# Nanobody design against a LysR-family flhD regulator

The target is a LysR-family transcriptional regulator from Gammaproteobacteria, the H-NS-dependent flhD regulator; the sequence used here may cover only one domain. The site spans a helical surface and the adjoining loops and strands.

Target sequence: MDTELLKTFLEVSRTRHFGRAAESLYLTQSAVSFRIRQLENQLGVNLFTRHRNNIRLTAAGEKLLPYAETLMSTWQARPQGGGAYLTT

Starting nanobody (VHH, 118 residues): ELQLVESGGGLVQAGGSLTVSCAASGFTISDYEMHWSRQAPGKERELVATIDTDGETEYADTVKGRFTISRDNAKNTLYLQMNSLKPEDTAMYYCARYDPEDELGFYWGQGTQVTVSG

Folding the sequences together gives this model.
Amino acid sequence: MDTELLKTFLEVSRTRHFGRAAESLYLTQSAVSFRIRQLENQLGVNLFTRHRNNIRLTAAGEKLLPYAETLMSTWQARPQGGGAYLTT
Amino acid sequence: ELQLVESGGGLVQAGGSLTVSCAASGFTISDYEMHWSRQAPGKERELVATIDTDGETEYADTVKGRFTISRDNAKNTLYLQMNSLKPEDTAMYYCARYDPEDELGFYWGQGTQVTVSG
């Protein structure tokens, strides 16, 4: 699983707005959209729907969210100096 | 009555070029974000290229600079021009319509096979 895709998923989930996620990630909105679609392609499920400009997580998105948060928290907690916490 | 029909696939030598097409019926392609995706045997489906309603395009890093997505709104047809083909580009290529307001999200075509021989 590409961590850039999960990071993008988390940011869209947090902001509920592709444009604001793009600003936060220093990407274009089309690049953010592409990353989300790539993740959805890889998983075989949609993660978001858009209704009247409201971005909502799907059931699959809701299930992915705690997993993605845990994985990214583990990455951020990794000591650069040789922690044994991350798996190989 | 929605229908996406891909065509133009075939066998091509490495370094060659090929254009695949997707004829749409039952909806207007310029009203939706349209995709090309591909799937090789034993691999995950990969999003290759997108074109949004404003005509903005994005590409997977694996094809950037070699592939071009486009559409002809008069023919209601989506295209993928593939240049500098590699054996790794061998896959079934699928056209898809994406609708962000639909929980199902995607409507897929049947695909067209592209085989790149070295």
């Amino acid at each position: 699983m590409d961590t850039e895709l999960l990071k993008t998923f988390l940011e869209v989930s947090r902001t509920r707005h592709f444009g604001r996620a793009a600003e936060s990630l220093y990407l274009t909105q089309s690049a953010v959209s592409f990353r989300i679609r790539q993740l959805e392609n890889q998983l075989g499920v949609n993660l978001f729907t858009r209704h009247r400009n409201n971005i909502r997580l799907t059931a699959a998105g809701e299930k992915l969210l705690p997993y993605a948060e845990t994985l990214m928290s583990t990455w951020q907690a990794r000591p650069q100096g040789g922690g044994a916490y991350l798996t190989t | 009555e929605l229908q996406l029909v891909e065509s133009g696939g075939g066998l091509v030598q490495a370094g060659g070029s090929l254009t695949v097409s997707c004829a749409a019926s039952g909806f207007t392609i310029s009203d939706y974000e349209m995709h090309w995706s591909r799937q090789a045997p034993g691999k995950e489906r990969e999003l290759v290229a997108t074109i949004d309603t404003d005509g903005e395009t994005e590409y997977a890093d694996t094809v950037k600079g070699r592939f071009t997505i486009s559409r002809d709104n008069a023919k209601n047809t989506l295209y993928l021009q593939m240049n500098s083909l590699k054996p790794e580009d061998t896959a079934m290529y699928y056209c898809a319509r994406y609708d962000p307001e639909d929980e199902l999200g995607f409507y897929w075509g049947q695909g067209t096979q592209v085989t790149v021989s070295g």

All structures and binding effects here are model predictions, and experiments might show something different. Residues are numbered sequentially along each chain, not by an antibody scheme, and mutations are always in the binder.

At the start, binder Glu33 forms a salt bridge with target Arg37, while binder His35 and Tyr98 lie against the same arginine. Binder Leu47, Thr50, Glu58 and Ala60 gather around target Phe34, and binder Ser37 hydrogen-bonds to target Asn41. The CDR3 backbone makes hydrogen bonds with target Asn46 and Arg50.

## Step 1

With Glu58→Leu + Phe106→Asn, the nanobody is predicted to bind much more weakly than the starting design. Glu58, in CDR2, hydrogen-bonds to target Ser30 and rests against Ala31 and Phe34, while Phe106, in CDR3, only grazes target Arg37, Glu40 and Asn46. Leucine cannot make that hydrogen bond, and asparagine lacks the aromatic surface. The mutant has no reliable modelled pose, so contacts cannot show which loss matters.

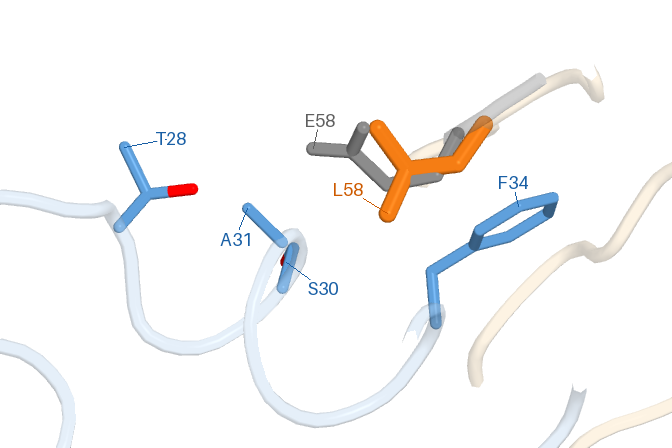
Glu58→Leu near target Thr28, Ser30, Ala31 and Phe34, with the old side chain in gray, the new one in orange and target residues in blue. Throughout, dashed lines are the polar contacts of just the one model drawn; the text follows the consensus of the predictions, so the two can differ.

## Step 2

Asp52→Lys + Pro100→Met sends computed binding down from the start. In CDR2, Asp52 has no lasting contact, and lysine just brushes target Thr28. In CDR3, Pro100 shares a backbone hydrogen bond with target Arg50, whereas methionine lies against target Gln29 and bonds to it through the backbone. The nanobody sits differently, so the loss may reflect the new pose more than either side chain.

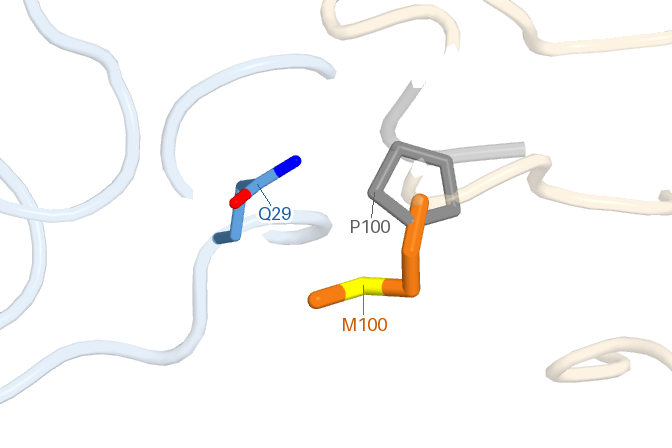
Pro100→Met beside target Gln29, with the old binder laid onto the new pose.

## Step 3

Glu33→Trp + Glu101→Gln is predicted to bind far more weakly than the start. Glu33, in CDR1, pairs with target Arg37, and Glu101, in CDR3, bonds backbone to backbone with target Arg50. The mutant cannot be placed with confidence. Replacing a salt bridge with a bulky neutral ring is a plausible cause, though the two mutations are not separated.

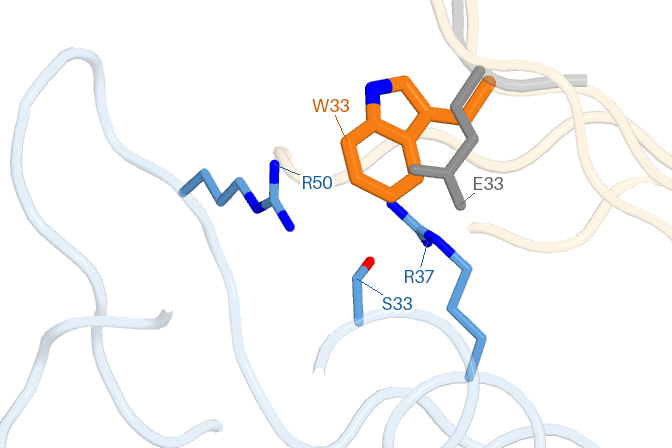
Glu33→Trp with target Ser33, Arg37 and Arg50.

## Step 4

With Phe106→Asn alone, computed binding goes down from the start. The ring's light contacts with target Arg37, Glu40 and Asn46 give way to nothing steady. Elsewhere, binder His35 leaves target Arg37, binder Ala60 leaves target Phe34, and binder Leu47 loses its backbone hydrogen bond to target Gln38. The ring may therefore help seat the wider interface despite touching little itself.

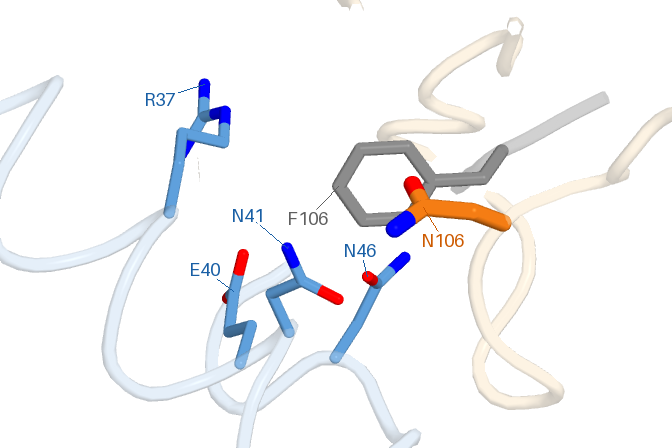
Phe106→Asn among target Arg37, Glu40, Asn41 and Asn46.

## Step 5

Glu58→Val + Pro100→Glu + Gly105→Asp takes computed binding far below the start. The original residues contact target Ser30, Ala31 and Phe34 (Glu58), Arg50 (Pro100) and, faintly, Asn46 (Gly105, in CDR3). Valine gives up a hydrogen-bonding group, and aspartate restricts a backbone that glycine leaves flexible. Without a dependable pose, the cause stays open.

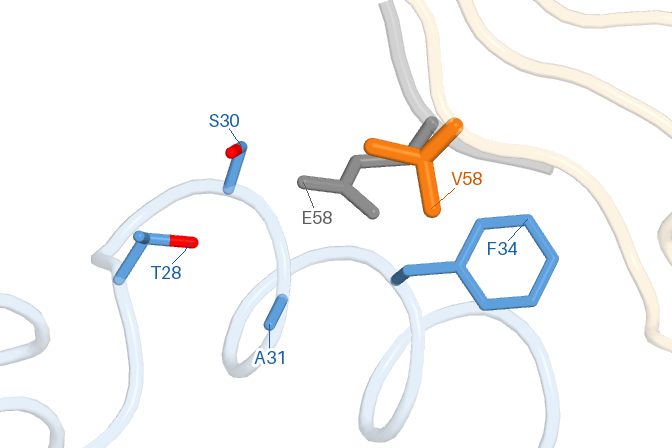
Glu58→Val near target Thr28, Ser30, Ala31 and Phe34.

## Step 6

Pro100→Glu + Leu104→Asn is predicted to bind more tightly than the start, and both mutations carry forward in the best design so far. Glu100 keeps the backbone hydrogen bond with target Arg50 and adds packing and a salt bridge to it. Further along CDR3, Asn104 only grazes target Asn46, where leucine made a backbone hydrogen bond. Binder Tyr98 also gains a hydrogen bond to target Glu40, and binder Glu33 settles against target Arg37. The new charge pair probably helps, although neither mutation is isolated.

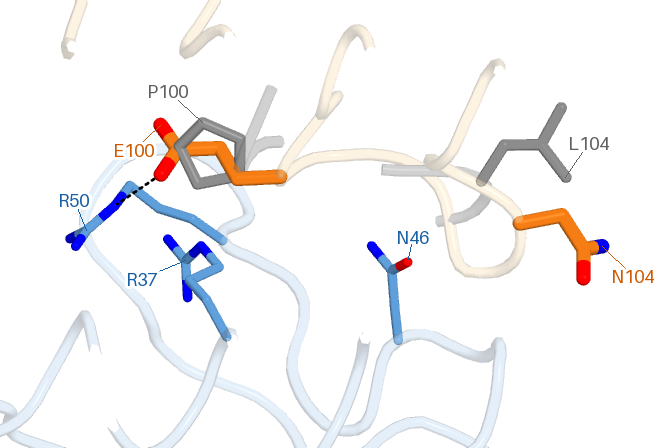
Pro100→Glu + Leu104→Asn with target Arg37, Asn46 and Arg50.

## Step 7

After Tyr98→His + Glu100→Arg, computed binding goes down sharply from the best design so far. Tyr98, in CDR3, lies against target Arg37, Glu40 and Asn46 and hydrogen-bonds to Glu40; the smaller histidine holds none of these contacts. Arg100 gives up the salt bridge with target Arg50 and brings a positive charge near target Arg37. Lost packing and repulsion may both contribute.

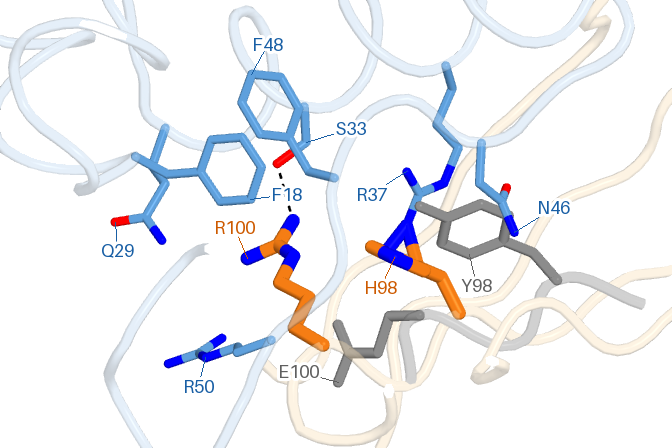
Tyr98→His + Glu100→Arg with target residues including Arg37, Asn46 and Arg50.

## Step 8

The mutant with Glu100→Asp + Glu103→Tyr + Phe106→His is predicted to bind much more weakly. In the best design so far, Glu100 pairs with target Arg50, Glu103 touches target Thr58 and hydrogen-bonds to the backbone of Ala59, and Phe106 covers target Glu40 and Val45. Three CDR3 contact points change together and no trustworthy pose emerges, so the loss cannot be apportioned.

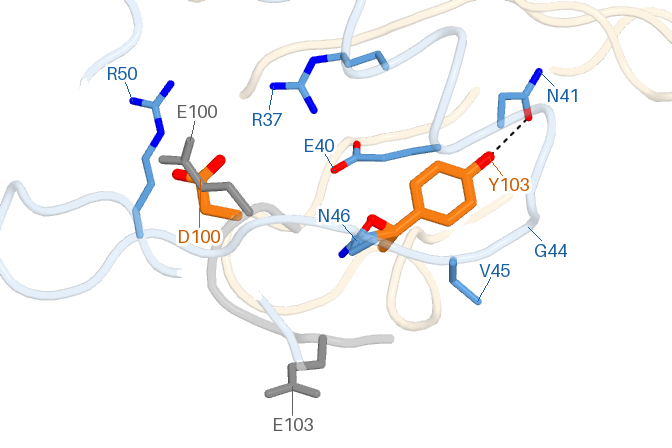
Glu100→Asp + Glu103→Tyr with target residues including Arg37, Glu40, Asn46 and Arg50.

## Step 9

Glu100→Met leaves computed binding about unchanged, and glutamate stays. Methionine loses the salt bridge but keeps the backbone hydrogen bond with target Arg50, and it nestles among target Phe18, Phe48, Thr49, Arg50 and Ile55. Binder Glu33 and Tyr98 lose some packing. Burying a flexible nonpolar chain on this partly hydrophobic patch appears to roughly offset those losses.

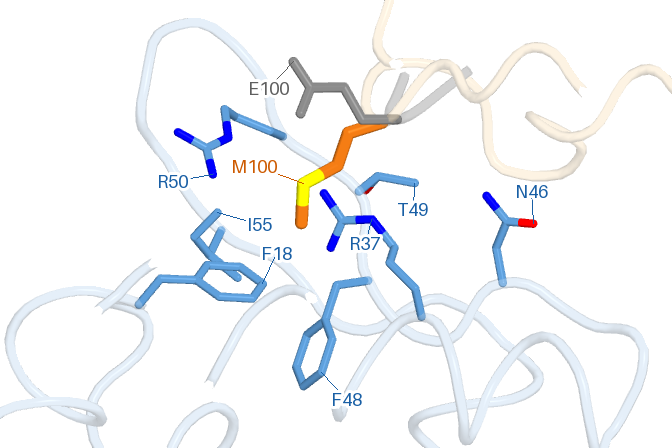
Glu100→Met with target residues including Phe18, Phe48, Thr49, Arg50 and Ile55.

## Step 10

With Glu101→Asp + Asn104→Tyr, computed binding goes down. Binder position 101 stays at the fringe, skimming target Thr49 and Arg50 before and Arg50 and His51 after. Tyr104 loses asparagine's faint contact with target Asn46, and neighbouring binder Gly105 loses its backbone hydrogen bond to that residue. Since the mutated residues touch so little, a change in loop shape may be responsible.

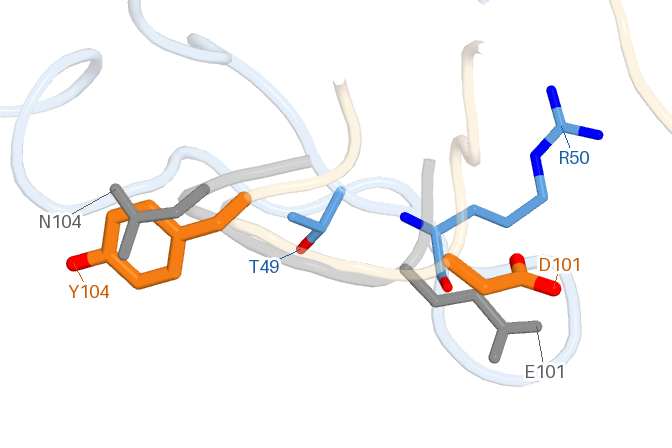
Glu101→Asp + Asn104→Tyr with target Thr49 and Arg50.

## Step 11

Glu33→Thr + Glu103→Tyr + Asn104→Leu is predicted to bind far more weakly than the best design so far. It removes the acid that pairs with target Arg37 and the one that reaches target Thr58 and Ala59, while position 104, near target Asn46, returns to its starting residue. The lost glutamates are the likelier cause, but there is no reliable pose to check this against.

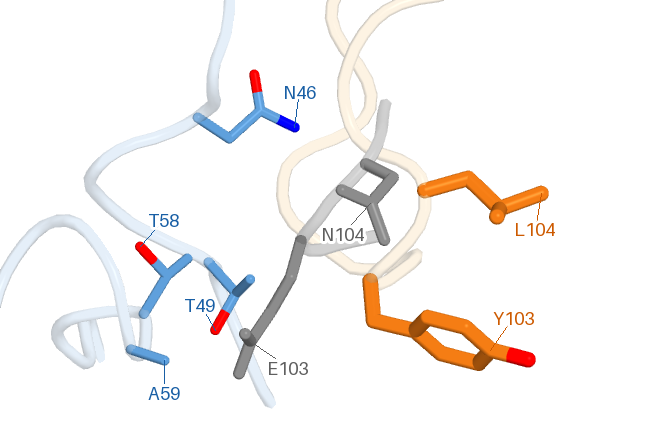
Glu103→Tyr + Asn104→Leu with target Asn46, Thr49, Thr58 and Ala59.

## Step 12

Glu33→Gly + Phe106→Glu brings computed binding down steeply. Glycine has no side chain to pair with target Arg37, and Glu106 trades the ring's packing against target Glu40 and Val45 for a glancing contact with Arg50. The pose shifts, and binder framework residues Ser37 and Arg45 lose hold of target Asn41. Repulsion between the new acid and target Glu40 could add to the cost of the missing salt bridge.

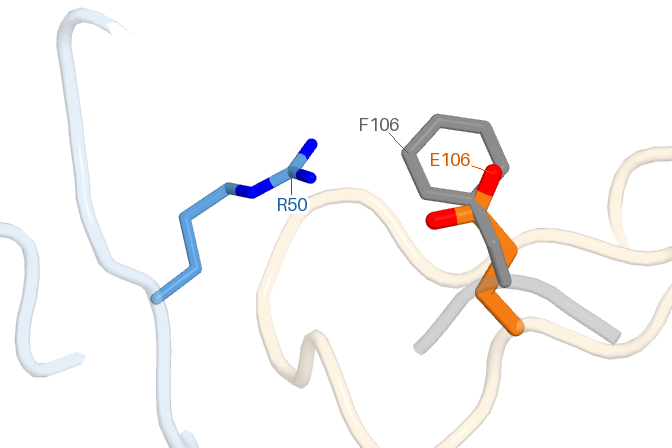
Phe106→Glu and target Arg50, with the old binder superimposed on the new pose.

## Step 13

With Glu58→Ala + Glu100→Pro + Phe106→Asn, the nanobody is predicted to bind much more weakly. Ala58 still touches target Phe34 but loses the hydrogen bond to Ser30. Pro100 keeps the backbone bond and packing with target Arg50, without the salt bridge. Asn106 merely skims target Asn41 and Asn46 in place of covering Glu40 and Val45, and binder Tyr98 also loses target Glu40. New hydrogen bonds to target Ser33 and the Phe48 backbone apparently do not compensate.

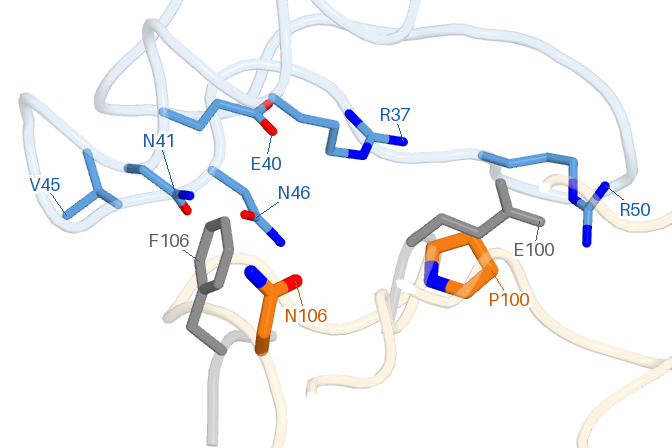
Glu100→Pro + Phe106→Asn with target residues including Glu40, Val45, Asn46 and Arg50.

## Step 14

Glu100→Gln + Asn104→Tyr lowers computed binding. Neutral glutamine still lies against target Arg50 but makes neither the salt bridge nor the backbone hydrogen bond. Tyr104 finds no steady partner, and binder Gly105 loses its bond to target Asn46, as in step 10. The repeat suggests that tyrosine disturbs this part of the loop, though either mutation could explain the outcome.

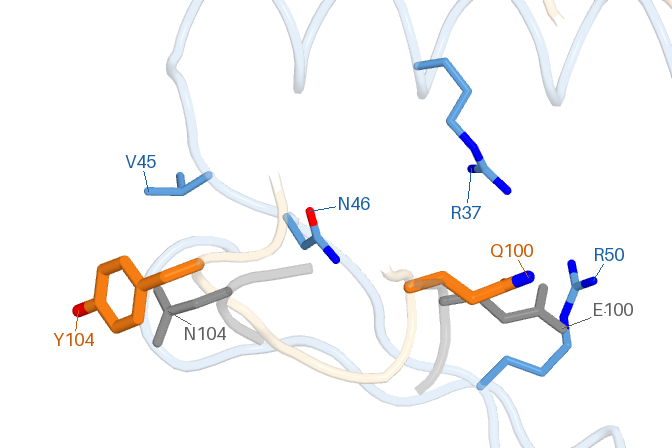
Glu100→Gln + Asn104→Tyr with target Arg37, Val45, Asn46 and Arg50.

## Step 15

Tyr98→Phe + Phe106→His is predicted to bind far more weakly. Phe98 stays against target Arg37 but, lacking the hydroxyl, cannot hydrogen-bond to Glu40, and it no longer rests on Glu40 or Asn46. His106 leaves target Glu40 and Val45 and only brushes Asn41. Binder His35, Arg45 and Leu47 lose contacts too. Simply keeping aromatic rings at both positions seems insufficient.

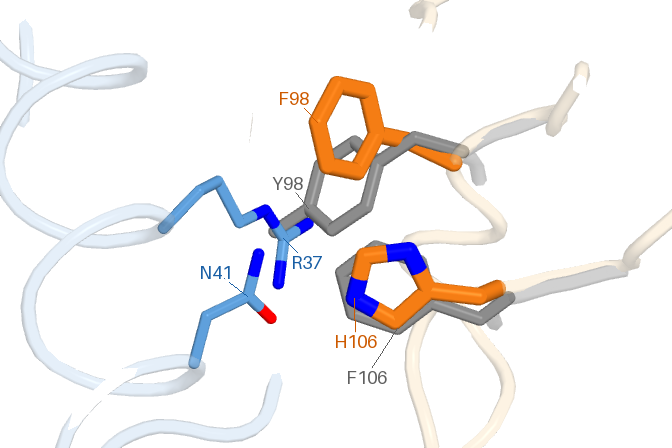
Tyr98→Phe + Phe106→His with target Arg37 and Asn41, the old binder overlaid on the new pose.

## Step 16

With Thr50→Met + Glu58→Leu + Glu100→Met, computed binding goes up, and all three join the best design so far. In CDR2, Met50 keeps threonine's contact with target Phe34 and also reaches Arg37. Leu58 gives up the hydrogen bond to target Ser30 but still lies against Ser30 and Phe34. Met100 exchanges its salt bridge for packing across target Phe18, Phe48, Thr49 and Arg50, with the backbone bond intact.

Because Glu100→Met alone makes little difference in step 9, the gain probably involves the more hydrophobic CDR2 surface around target Phe34. The result also shows that Leu58, part of the loss in step 1, is tolerated in this setting.

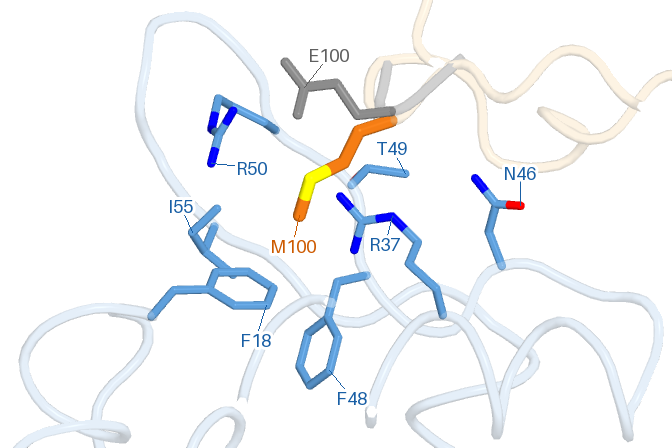
Glu100→Met with target residues including Phe18, Phe48, Thr49 and Arg50.

## Step 17

Phe106→Asn, now made in the step 16 design, sends computed binding far down. The ring covers target Glu40, Val45 and Asn46, whereas asparagine hardly reaches Asn46. As in step 4, binder His35 leaves target Arg37 and binder Leu47 loses its bond to target Gln38; binder Met50 also parts from that arginine. This supports the inference that the ring steadies contacts beyond its own.

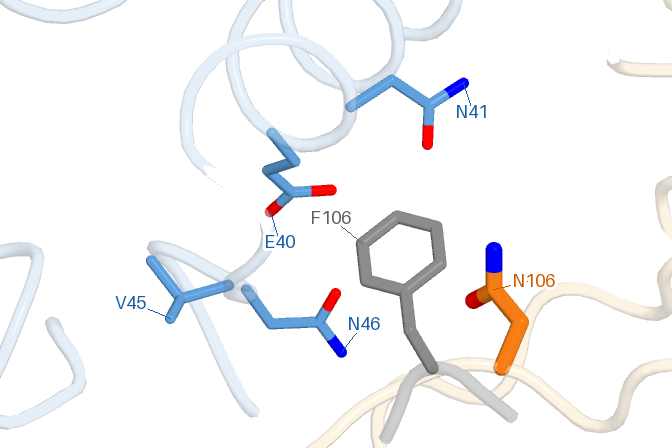
Phe106→Asn beside target Glu40, Asn41, Val45 and Asn46.

## Step 18

Asp52→Lys is predicted to bind more tightly than the best design so far, and it is kept. Aspartate has no steady contact, and lysine only grazes target Ser30 and Ser33, while binder Phe106 gains packing against target Asn41. These small changes do not clearly explain the gain. The same mutation is part of a loss in step 2, so a combined result can be a poor guide to one mutation in another background.

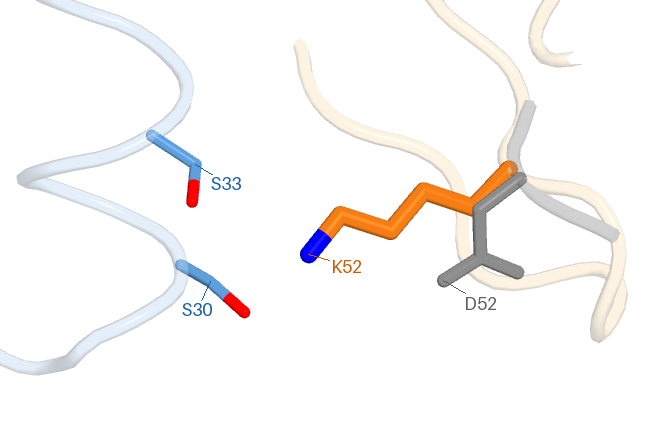
Asp52→Lys near target Ser30 and Ser33.

## The final design and what the target favors

The best design overall comes from step 18 and is predicted to bind much more tightly than the start, with a confidently modelled interface. It carries Thr50→Met + Asp52→Lys + Glu58→Leu + Pro100→Met + Leu104→Asn.

Final sequence: ELQLVESGGGLVQAGGSLTVSCAASGFTISDYEMHWSRQAPGKERELVAMIKTDGETLYADTVKGRFTISRDNAKNTLYLQMNSLKPEDTAMYYCARYDMEDENGFYWGQGTQVTVSG

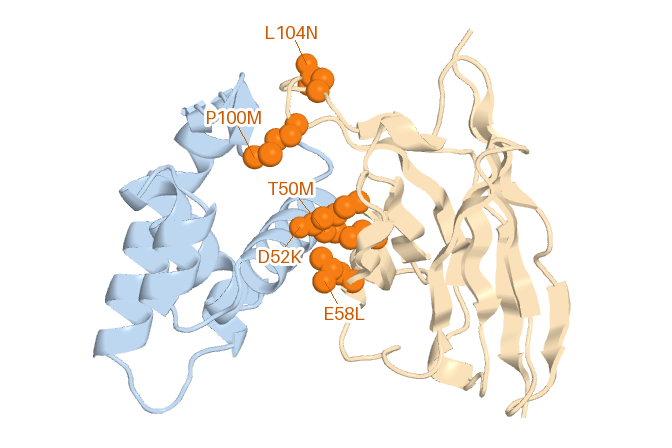
The final complex, with the target in pale blue, the binder in pale orange and side chains that differ from the start as orange spheres.

On the helical surface, the predictions favor surrounding target Arg37 with an acid at binder position 33 and packing from His35 and Tyr98, whose hydroxyl can also bond to target Glu40. Target Phe34 suits nonpolar neighbours, here binder Leu47, Met50, Leu58 and Ala60, while target Asn41 takes hydrogen bonds from binder His35 and Ser37. Phenylalanine at binder position 106, over target Glu40 and Val45, has the most direct support, since replacing it alone with asparagine lowers computed binding in two backgrounds.

Toward the strands and loops, the predictions favor a CDR3 whose backbone bonds to target Asn46 and Arg50, with binder Glu103 reaching the backbone of target Ala59. Binder position 100 can use either glutamate for a salt bridge or methionine for hydrophobic packing. Lysine is preferred to aspartate at binder position 52 in the final background, for unclear reasons.

The predictions argue against polar replacements for binder Phe106. Less certainly, because these mutations come only in combinations, they also disfavor removing the binder's Glu33, Tyr98 or Glu103, placing tyrosine at 104, or putting a positive charge at 100 near the target's arginines.